The binder covered a surface of a methyltransferase domain-containing protein formed by strands, short stretches of helix and neighbouring loops, mostly near the target's C-terminus. Every structure and every effect on binding reported here came from computation, not from experiment.

Target sequence: MSFEDIIEDIFSQRAKKISGHDPWRYGEILAKKTDEIEFNWLVNNLEINQNTTVVDVGCGSGRHVMYMANLTDVKEIIGCDFIEKYINFLNESIESRKLQNARGVVGKATNFAEKINIKEVDIVTAIGVIQYLTSEKEFKEFVNNCSKIIKMGGSLVLKHPLSTSESYVLDYERVEMETRYVAKYYNLSDIMDFLRDDFELMSIERTFTEENLGKDIEDVERDFRARQMWIHLIKK

Starting sequence of the 76-residue minibinder: SIFKELKKESKNDEDLLEKLKEAKEELIKLLSEKEGIDPEKLYEQIPIDPSIFKKSKGKKLRDEYFIVSLSIKVFN

Predicted complex (target, then binder):
Amino acid sequence: MSFEDIIEDIFSQRAKKISGHDPWRYGEILAKKTDEIEFNWLVNNLEINQNTTVVDVGCGSGRHVMYMANLTDVKEIIGCDFIEKYINFLNESIESRKLQNARGVVGKATNFAEKINIKEVDIVTAIGVIQYLTSEKEFKEFVNNCSKIIKMGGSLVLKHPLSTSESYVLDYERVEMETRYVAKYYNLSDIMDFLRDDFELMSIERTFTEENLGKDIEDVERDFRARQMWIHLIKK
Amino acid sequence: SIFKELKKESKNDEDLLEKLKEAKEELIKLLSEKEGIDPEKLYEQIPIDPSIFKKSKGKKLRDEYFIVSLSIKVFN
């Protein structure tokens, strides 16, 4: 069984626990705070206005999609995730709030360009996604999808738990979630090897700091949030 | 950030790399002088491991050191 198959099964098992108010995070207070920190970074560092189209790859049940649709003038925000149950929840939320500029689409990070069927988008975000693209083939497919649809001068924004040395694979039992965790934590050099032909690195920033999150990240060897970096790239 | 500013000032990737190396030296000096961190540890440590800053008060200096150190690796 490939890591791709294992990872898909892991997320399918988590989807069985979805609820109406914070299904993908079990309603954790910290999860809401981190979502707000992430959204604030996006609006403070990207140009999002009535002329801007955004695609959020790996959107889950659509927290960032809903924030962007409700709190900005974005022309269109499209969430993409391979879990149909999450997209159904997102589209129900969009419909119940009568949002005209948002939609959810079922698709993978490796084929989302075909599924969303639009071109010349201004921004693609992949927040906590590329660690699940564990093979070269999958990562290259993701990059190709981004390259096809992002306009020249448009943004690709990644959030990733970077390795400080060599890129490495994690495979262990996650006790709290009662499920297996499989991911690859890339170093920046390996990420840029995939991206530099089509994209130029604009900035790198820590996503969570002691200032915005508090003391919870002081023990960074074991704190997943402390490793998180924004990587902002511009399509050539 | 320091990376963003140096990128604006740089003519090409070679120029950017040189500026990043100079910035790293300055950051190591500041962290040693102002935070009391052994500069040899800053040359030996991978920039994302914040345990070397357990007693550091210079949060902005730590973050810039990490970002600059990571950025240099892109060119190698």

Edits were made to the working design, the best sequence so far. Residues belong to the binder unless assigned to the target.

The first mutant carried Phe53Asp in helix 4. The starting design could not be placed reliably on the target, so Phe53 had no assignable partners. Swapped in, the edit boosted predicted binding and was kept. Asp53 made no lasting contact with the target, so any benefit was presumably indirect.

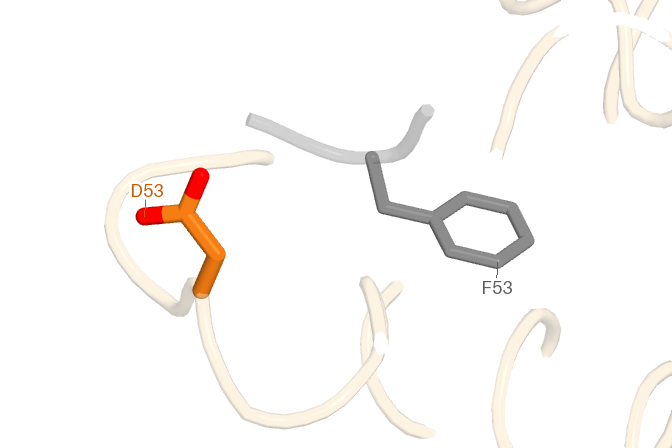
Phe53Asp, with no target residue near enough to draw; close-ups show the old side chain in gray, the new in orange and target residues in blue. In every panel, a dashed line is a polar contact in that particular model; only those that persist from model to model count as bonds in the text.

Val74Tyr and Phe75Tyr were paired in helix 5. Val74 lay against target Leu188 and Met192 and made a backbone hydrogen bond to target Arg196, while Phe75 had no regular partner. Against the working design, this mutant lost heavily on predicted affinity. No dependable binding mode emerged, perhaps because a tyrosine ring was too large for the space that valine filled.

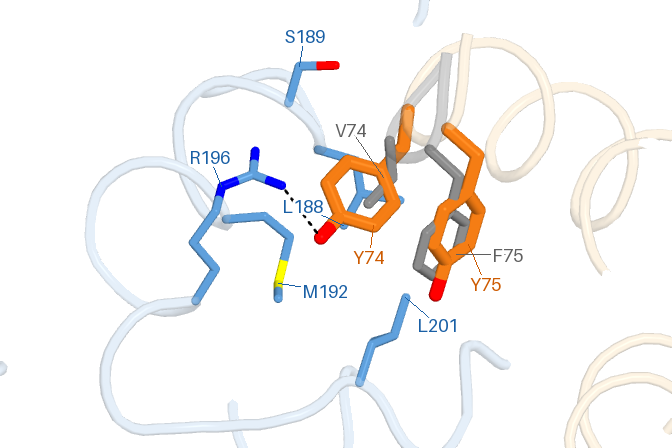
Val74Tyr and Phe75Tyr with target Leu188, Met192, Arg196 and Leu201.

The next mutant combined Asp13Glu in helix 2, Pro50Glu in helix 4 and Leu70Gln in helix 5. Of the old residues only Leu70 reached the target, grazing its Leu162, Thr164, Leu188 and Ile204. In the modelled complex the combination was affinity-enhancing, and all three edits were carried forward. The binder shifted, and Gln70 rested on target Leu188 while hydrogen-bonding to the target backbone at Thr164 and Leu188. Glu50 met target Phe224, and Glu13 stayed off the interface. Ser1 gained a hydrogen bond to the backbone of target Ile204, and Phe66 exchanged target Arg206 for Leu162 and Arg227. An amide can satisfy backbone groups as leucine cannot, which may have helped, although no edit was isolated.

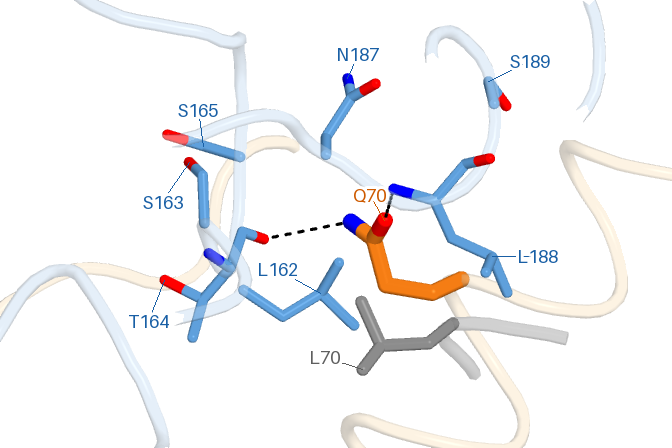
Leu70Gln with target Leu162, Thr164, Asn187 and Leu188.

Lys73Tyr replaced a helix 5 residue that only brushed target Ser189. With this edit applied, predicted binding went down sharply. Tyr73 brushed the same serine, but contacts were lost between Glu50 and target Phe224, Lys59 and target Glu210, and Phe66 and target Arg227. The local contacts did not explain these wider losses.

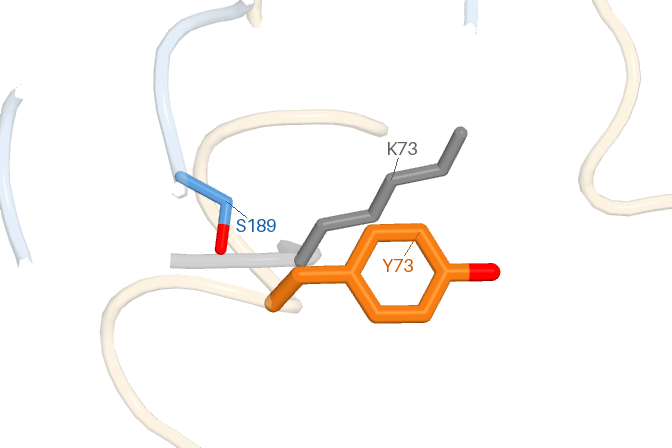
Lys73Tyr beside target Ser189.

Ser1Ala, Phe66Leu and Phe75Leu were introduced together. Ser1 hydrogen-bonded to the backbone of target Ile204, and Phe75 just reached target Leu201. Phe66, in helix 5, was nested among target Leu162, Ser163, Thr164, Arg227 and Met229. The set greatly weakened predicted affinity, and the mutant had no well-defined position on the target. Leucine may have underfilled the broad phenylalanine site, though the other edits could have contributed.

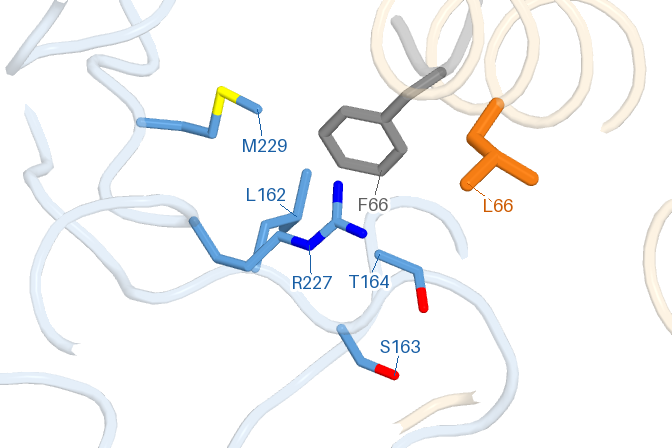
Phe66Leu with target Leu162, Ser163, Thr164, Arg227 and Met229.

Glu64Asp shortened a helix 5 side chain with no consistent target contact. When it was introduced, predicted binding declined. Asp64 also stayed clear of the target. Ser1 picked up target Glu205, but Glu50, Lys59 and Phe66 lost target Phe224, Glu210 and Arg227, respectively. Aspartate suits helices less well than glutamate and may have unsettled this one.

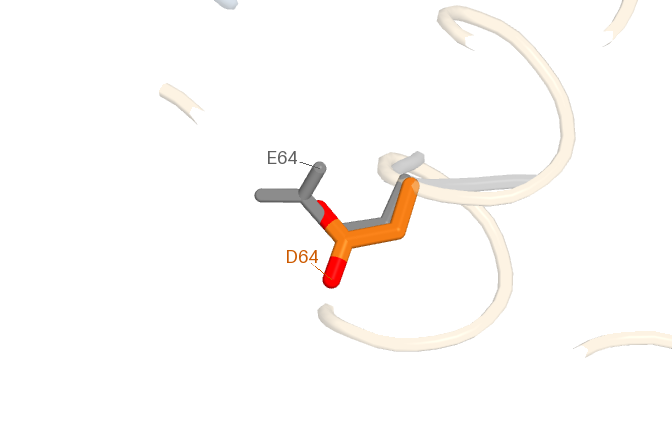
Glu64Asp, with no target residue near enough to draw.

Another mutant carried Phe3Lys, Asp63Leu and Phe66Arg. Phe3, in helix 1, lay along target Leu201, Met202 and Ser203. In helix 5, Asp63 formed a salt bridge with target Arg206, and Phe66 occupied its site by target Leu162 and Met229. Swapped into the working design, the edits severely impaired predicted binding, and no reliable complex was obtained. Charging two largely nonpolar contacts and removing a salt bridge were each plausible causes.

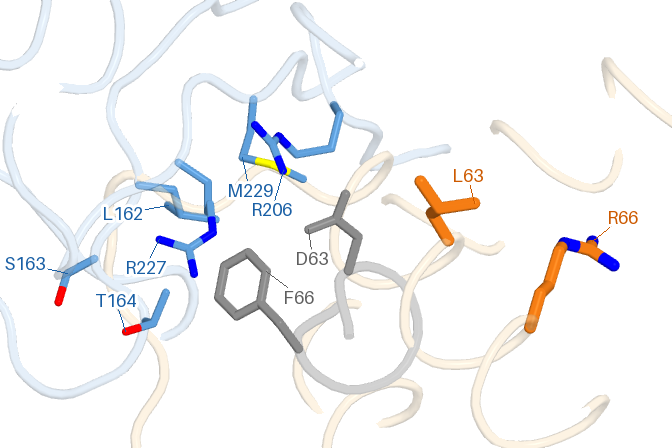
Phe66Arg and Asp63Leu with target Leu162, Arg206, Arg227 and Met229.

Ile48Gly, in the loop before helix 4, was combined with Tyr65Arg in helix 5. Neither old residue touched the target consistently. Against the working design, the pair lost by a wide margin on predicted affinity, and its placement became uncertain. No direct contact accounted for this, but the binder's own packing may have suffered.

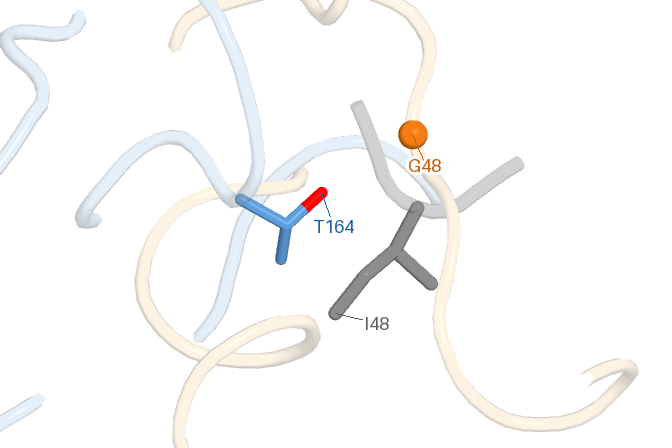
Ile48Gly near target Thr164.

Lys7Asp, Lys59Thr and Ile67Ser followed. Lys7, in helix 1, lay on target Met202 and formed a salt bridge with target Glu200. In helix 5, Lys59 contacted target Glu210, and Ile67 sat against target Ile204 and Met229. For the modelled complex the combination was strongly affinity-reducing, leaving no settled binding mode. Asp7 would face a like charge and Ser67 would give up hydrophobic packing, but the effects could not be separated.

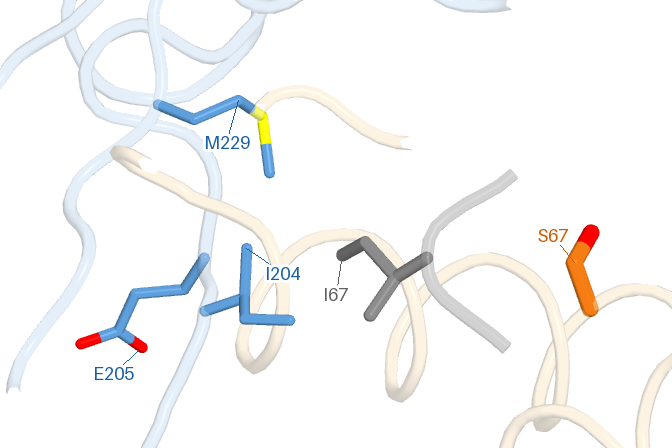
Ile67Ser with target Ile204, Glu205 and Met229.

Lys41Glu in helix 3 was paired with Ile48Gly, again at positions without regular target partners. With both applied, predicted binding went up, and this mutant became the working design. Glu41 remained away from the target, Gly48 grazed target Thr164, and Ile46 settled against that threonine. Glu50 left target Phe224 for a salt bridge with target Arg227, while the Ser1 hydrogen bond and the Lys59 contact with target Glu210 disappeared. A more flexible loop may have allowed this rearrangement, though neither edit was tested alone. Tolerance of Gly48 here cast suspicion on Tyr65Arg in the earlier pair.

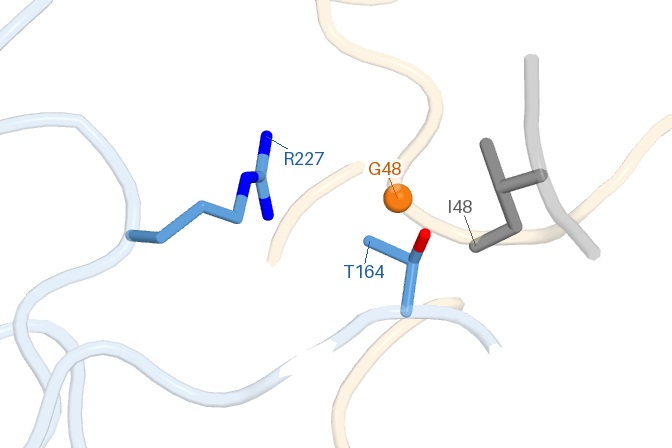
Ile48Gly with target Thr164 and Arg227.

Phe66Met was tested alone, replacing the ring that lay against target Leu162, Thr164 and Met229. The edit weakened predicted affinity. The binder adopted a different orientation, with Met66 on target Leu201. Consistent with the leucine and arginine mutants, this suggested that a broad, rigid ring held the binder in place better than a flexible chain.

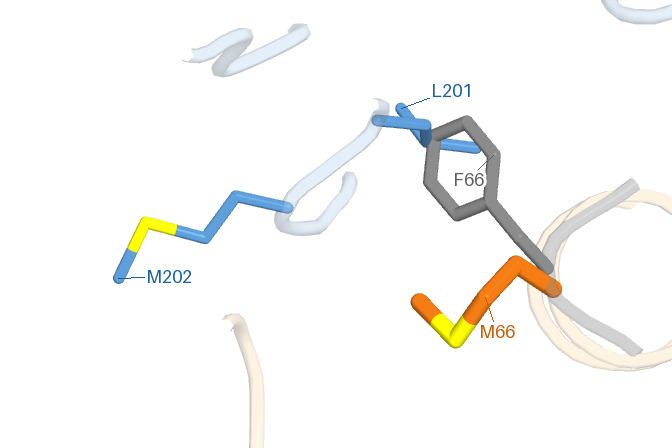
Phe66Met with target Leu201 and Met202.

Lys7Met, Ile67Arg and Lys73Pro were then combined. Lys7 still paired with target Glu200, Ile67 lay on target Ile204 and Met229, and Lys73 skimmed target Thr164 and Ser189. When these edits were introduced, predicted binding declined steeply, and the complex could not be modelled with confidence. Loss of the salt bridge, a charge on a hydrophobic patch and a proline within helix 5 could each have been responsible.

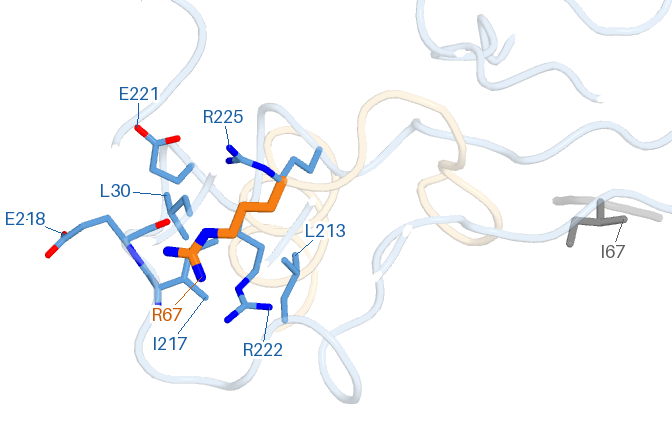
Ile67Arg with target residues including Leu213, Ile217, Glu221 and Arg225.

A further mutant carried Lys54Arg, Gln70Met and Val74Ile. Lys54, in helix 4, formed a salt bridge with target Asp223. Gln70 hydrogen-bonded to the target backbone at Thr164 and Leu188, and Val74 rested on target Leu188 and Met192. Swapped in, the set greatly impaired predicted binding. Ile74 kept the valine's contacts, but Arg54 only grazed target Asp223, and Met70 lay on target Leu162 without the hydrogen bonds. Ile46, Glu50 and Phe66 lost packing against target Thr164, Arg227 and Leu162, respectively. The missing polar interactions seemed the likeliest cause.

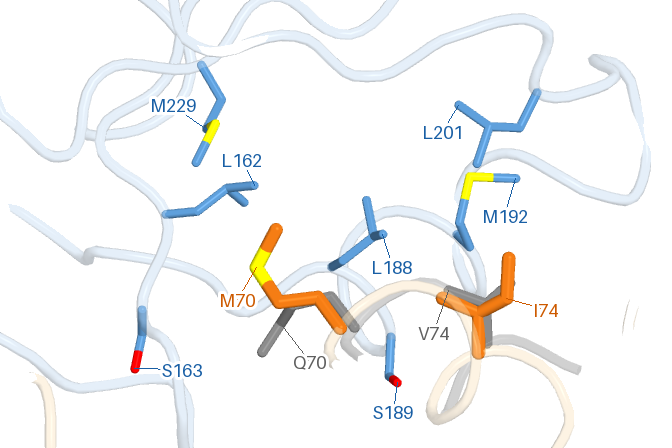
Val74Ile and Gln70Met with target Leu162, Leu188, Met192 and Met229.

Glu50Arg and Ser71Gln altered the partner of target Arg227 and a small helix 5 residue lightly touching target Leu188 and Ile204. Against the working design, the mutant lost badly on predicted affinity and could not be placed reliably. Arg50 may have repelled the target arginine, or Gln71 may have crowded the interface.

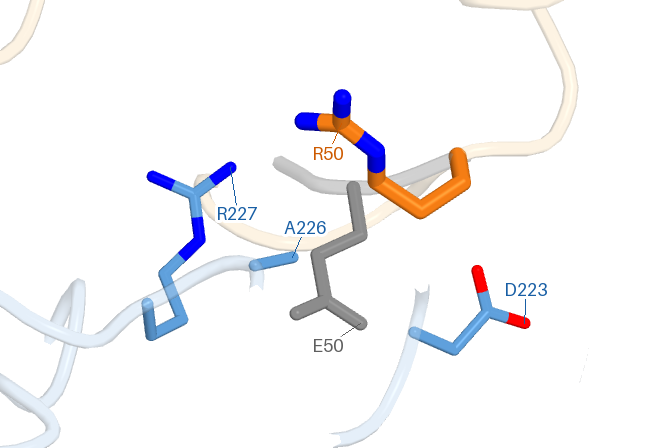
Glu50Arg with target Asp223, Ala226 and Arg227.

Lys4Tyr, Pro47Leu and Gln70Val were made together. Lys4, in helix 1, lay on target Ser203, the loop residue Pro47 brushed target Thr164, and Gln70 bonded to the target backbone. In the modelled complex the set was strongly affinity-reducing, and no clear binding mode remained. Like methionine, valine could not supply glutamine's side-chain hydrogen bonds, though the accompanying edits left the cause open.

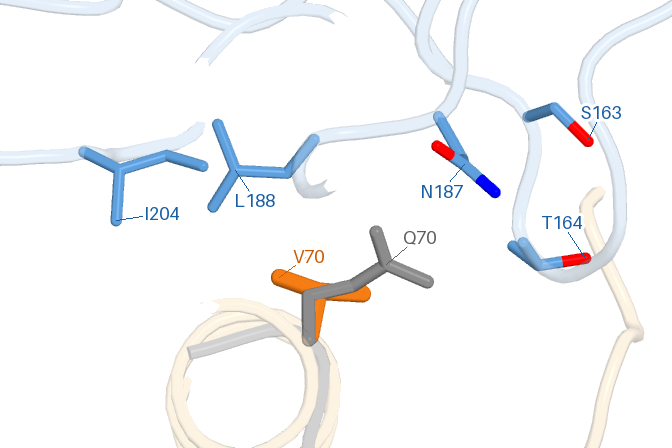
Gln70Val with target Thr164, Asn187, Leu188 and Ile204.

Phe75Tyr was tested alone, at a helix 5 position then without a steady target partner. With it applied, predicted binding went up, and the edit was kept. Tyr75 lightly touched target Arg196 and Leu201. Its hydroxyl may have suited this partly polar rim, although such slight contacts explained little. The result pointed to Val74Tyr as the harmful member of the earlier tyrosine pair, albeit in a different background.

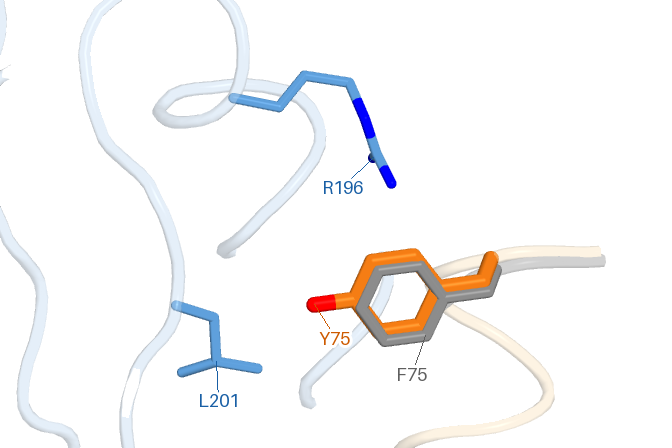
Phe75Tyr with target Arg196 and Leu201.

This mutant was the best overall, carrying Asp13Glu, Lys41Glu, Ile48Gly, Pro50Glu, Phe53Asp, Leu70Gln and Phe75Tyr. It was predicted to bind far better than the starting design, and its interface was modelled with confidence.

Final sequence: SIFKELKKESKNEEDLLEKLKEAKEELIKLLSEKEGIDPEELYEQIPGDESIDKKSKGKKLRDEYFIVSQSIKVYN

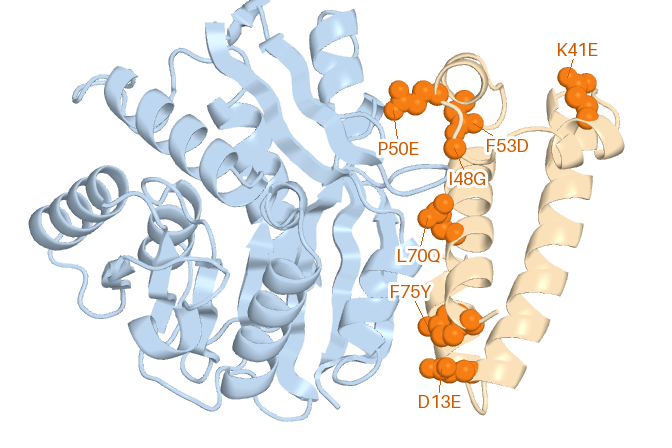
The final complex, with the target in pale blue, the binder in pale orange and side chains that differ from the start as orange spheres.

The predictions favored an interface carried by helices 5 and 1. Its nonpolar contacts were an aromatic ring at position 66 against target Leu162, Thr164, Arg227 and Met229, a branched side chain at 67 on target Ile204 and Met229, a compact one at 74 on target Leu188 and Met192, and Phe3 along target Leu201 to Ser203, beside Lys4. An amide at 70 bonded to the backbone of target Leu188, and tyrosine was preferred to phenylalanine at 75. Complementary charges surrounded these contacts, with Lys7, Glu50, Lys59 and Asp63 forming salt bridges to target Glu200, Arg227, Glu210 and Arg206, respectively.

Single edits argued against methionine at 66, tyrosine at 73 and aspartate at 64. Less directly, combined edits argued for avoiding polar or charged residues on the hydrophobic contacts, nonpolar residues at 70, a large ring at 74 and reversed charges at the salt bridges.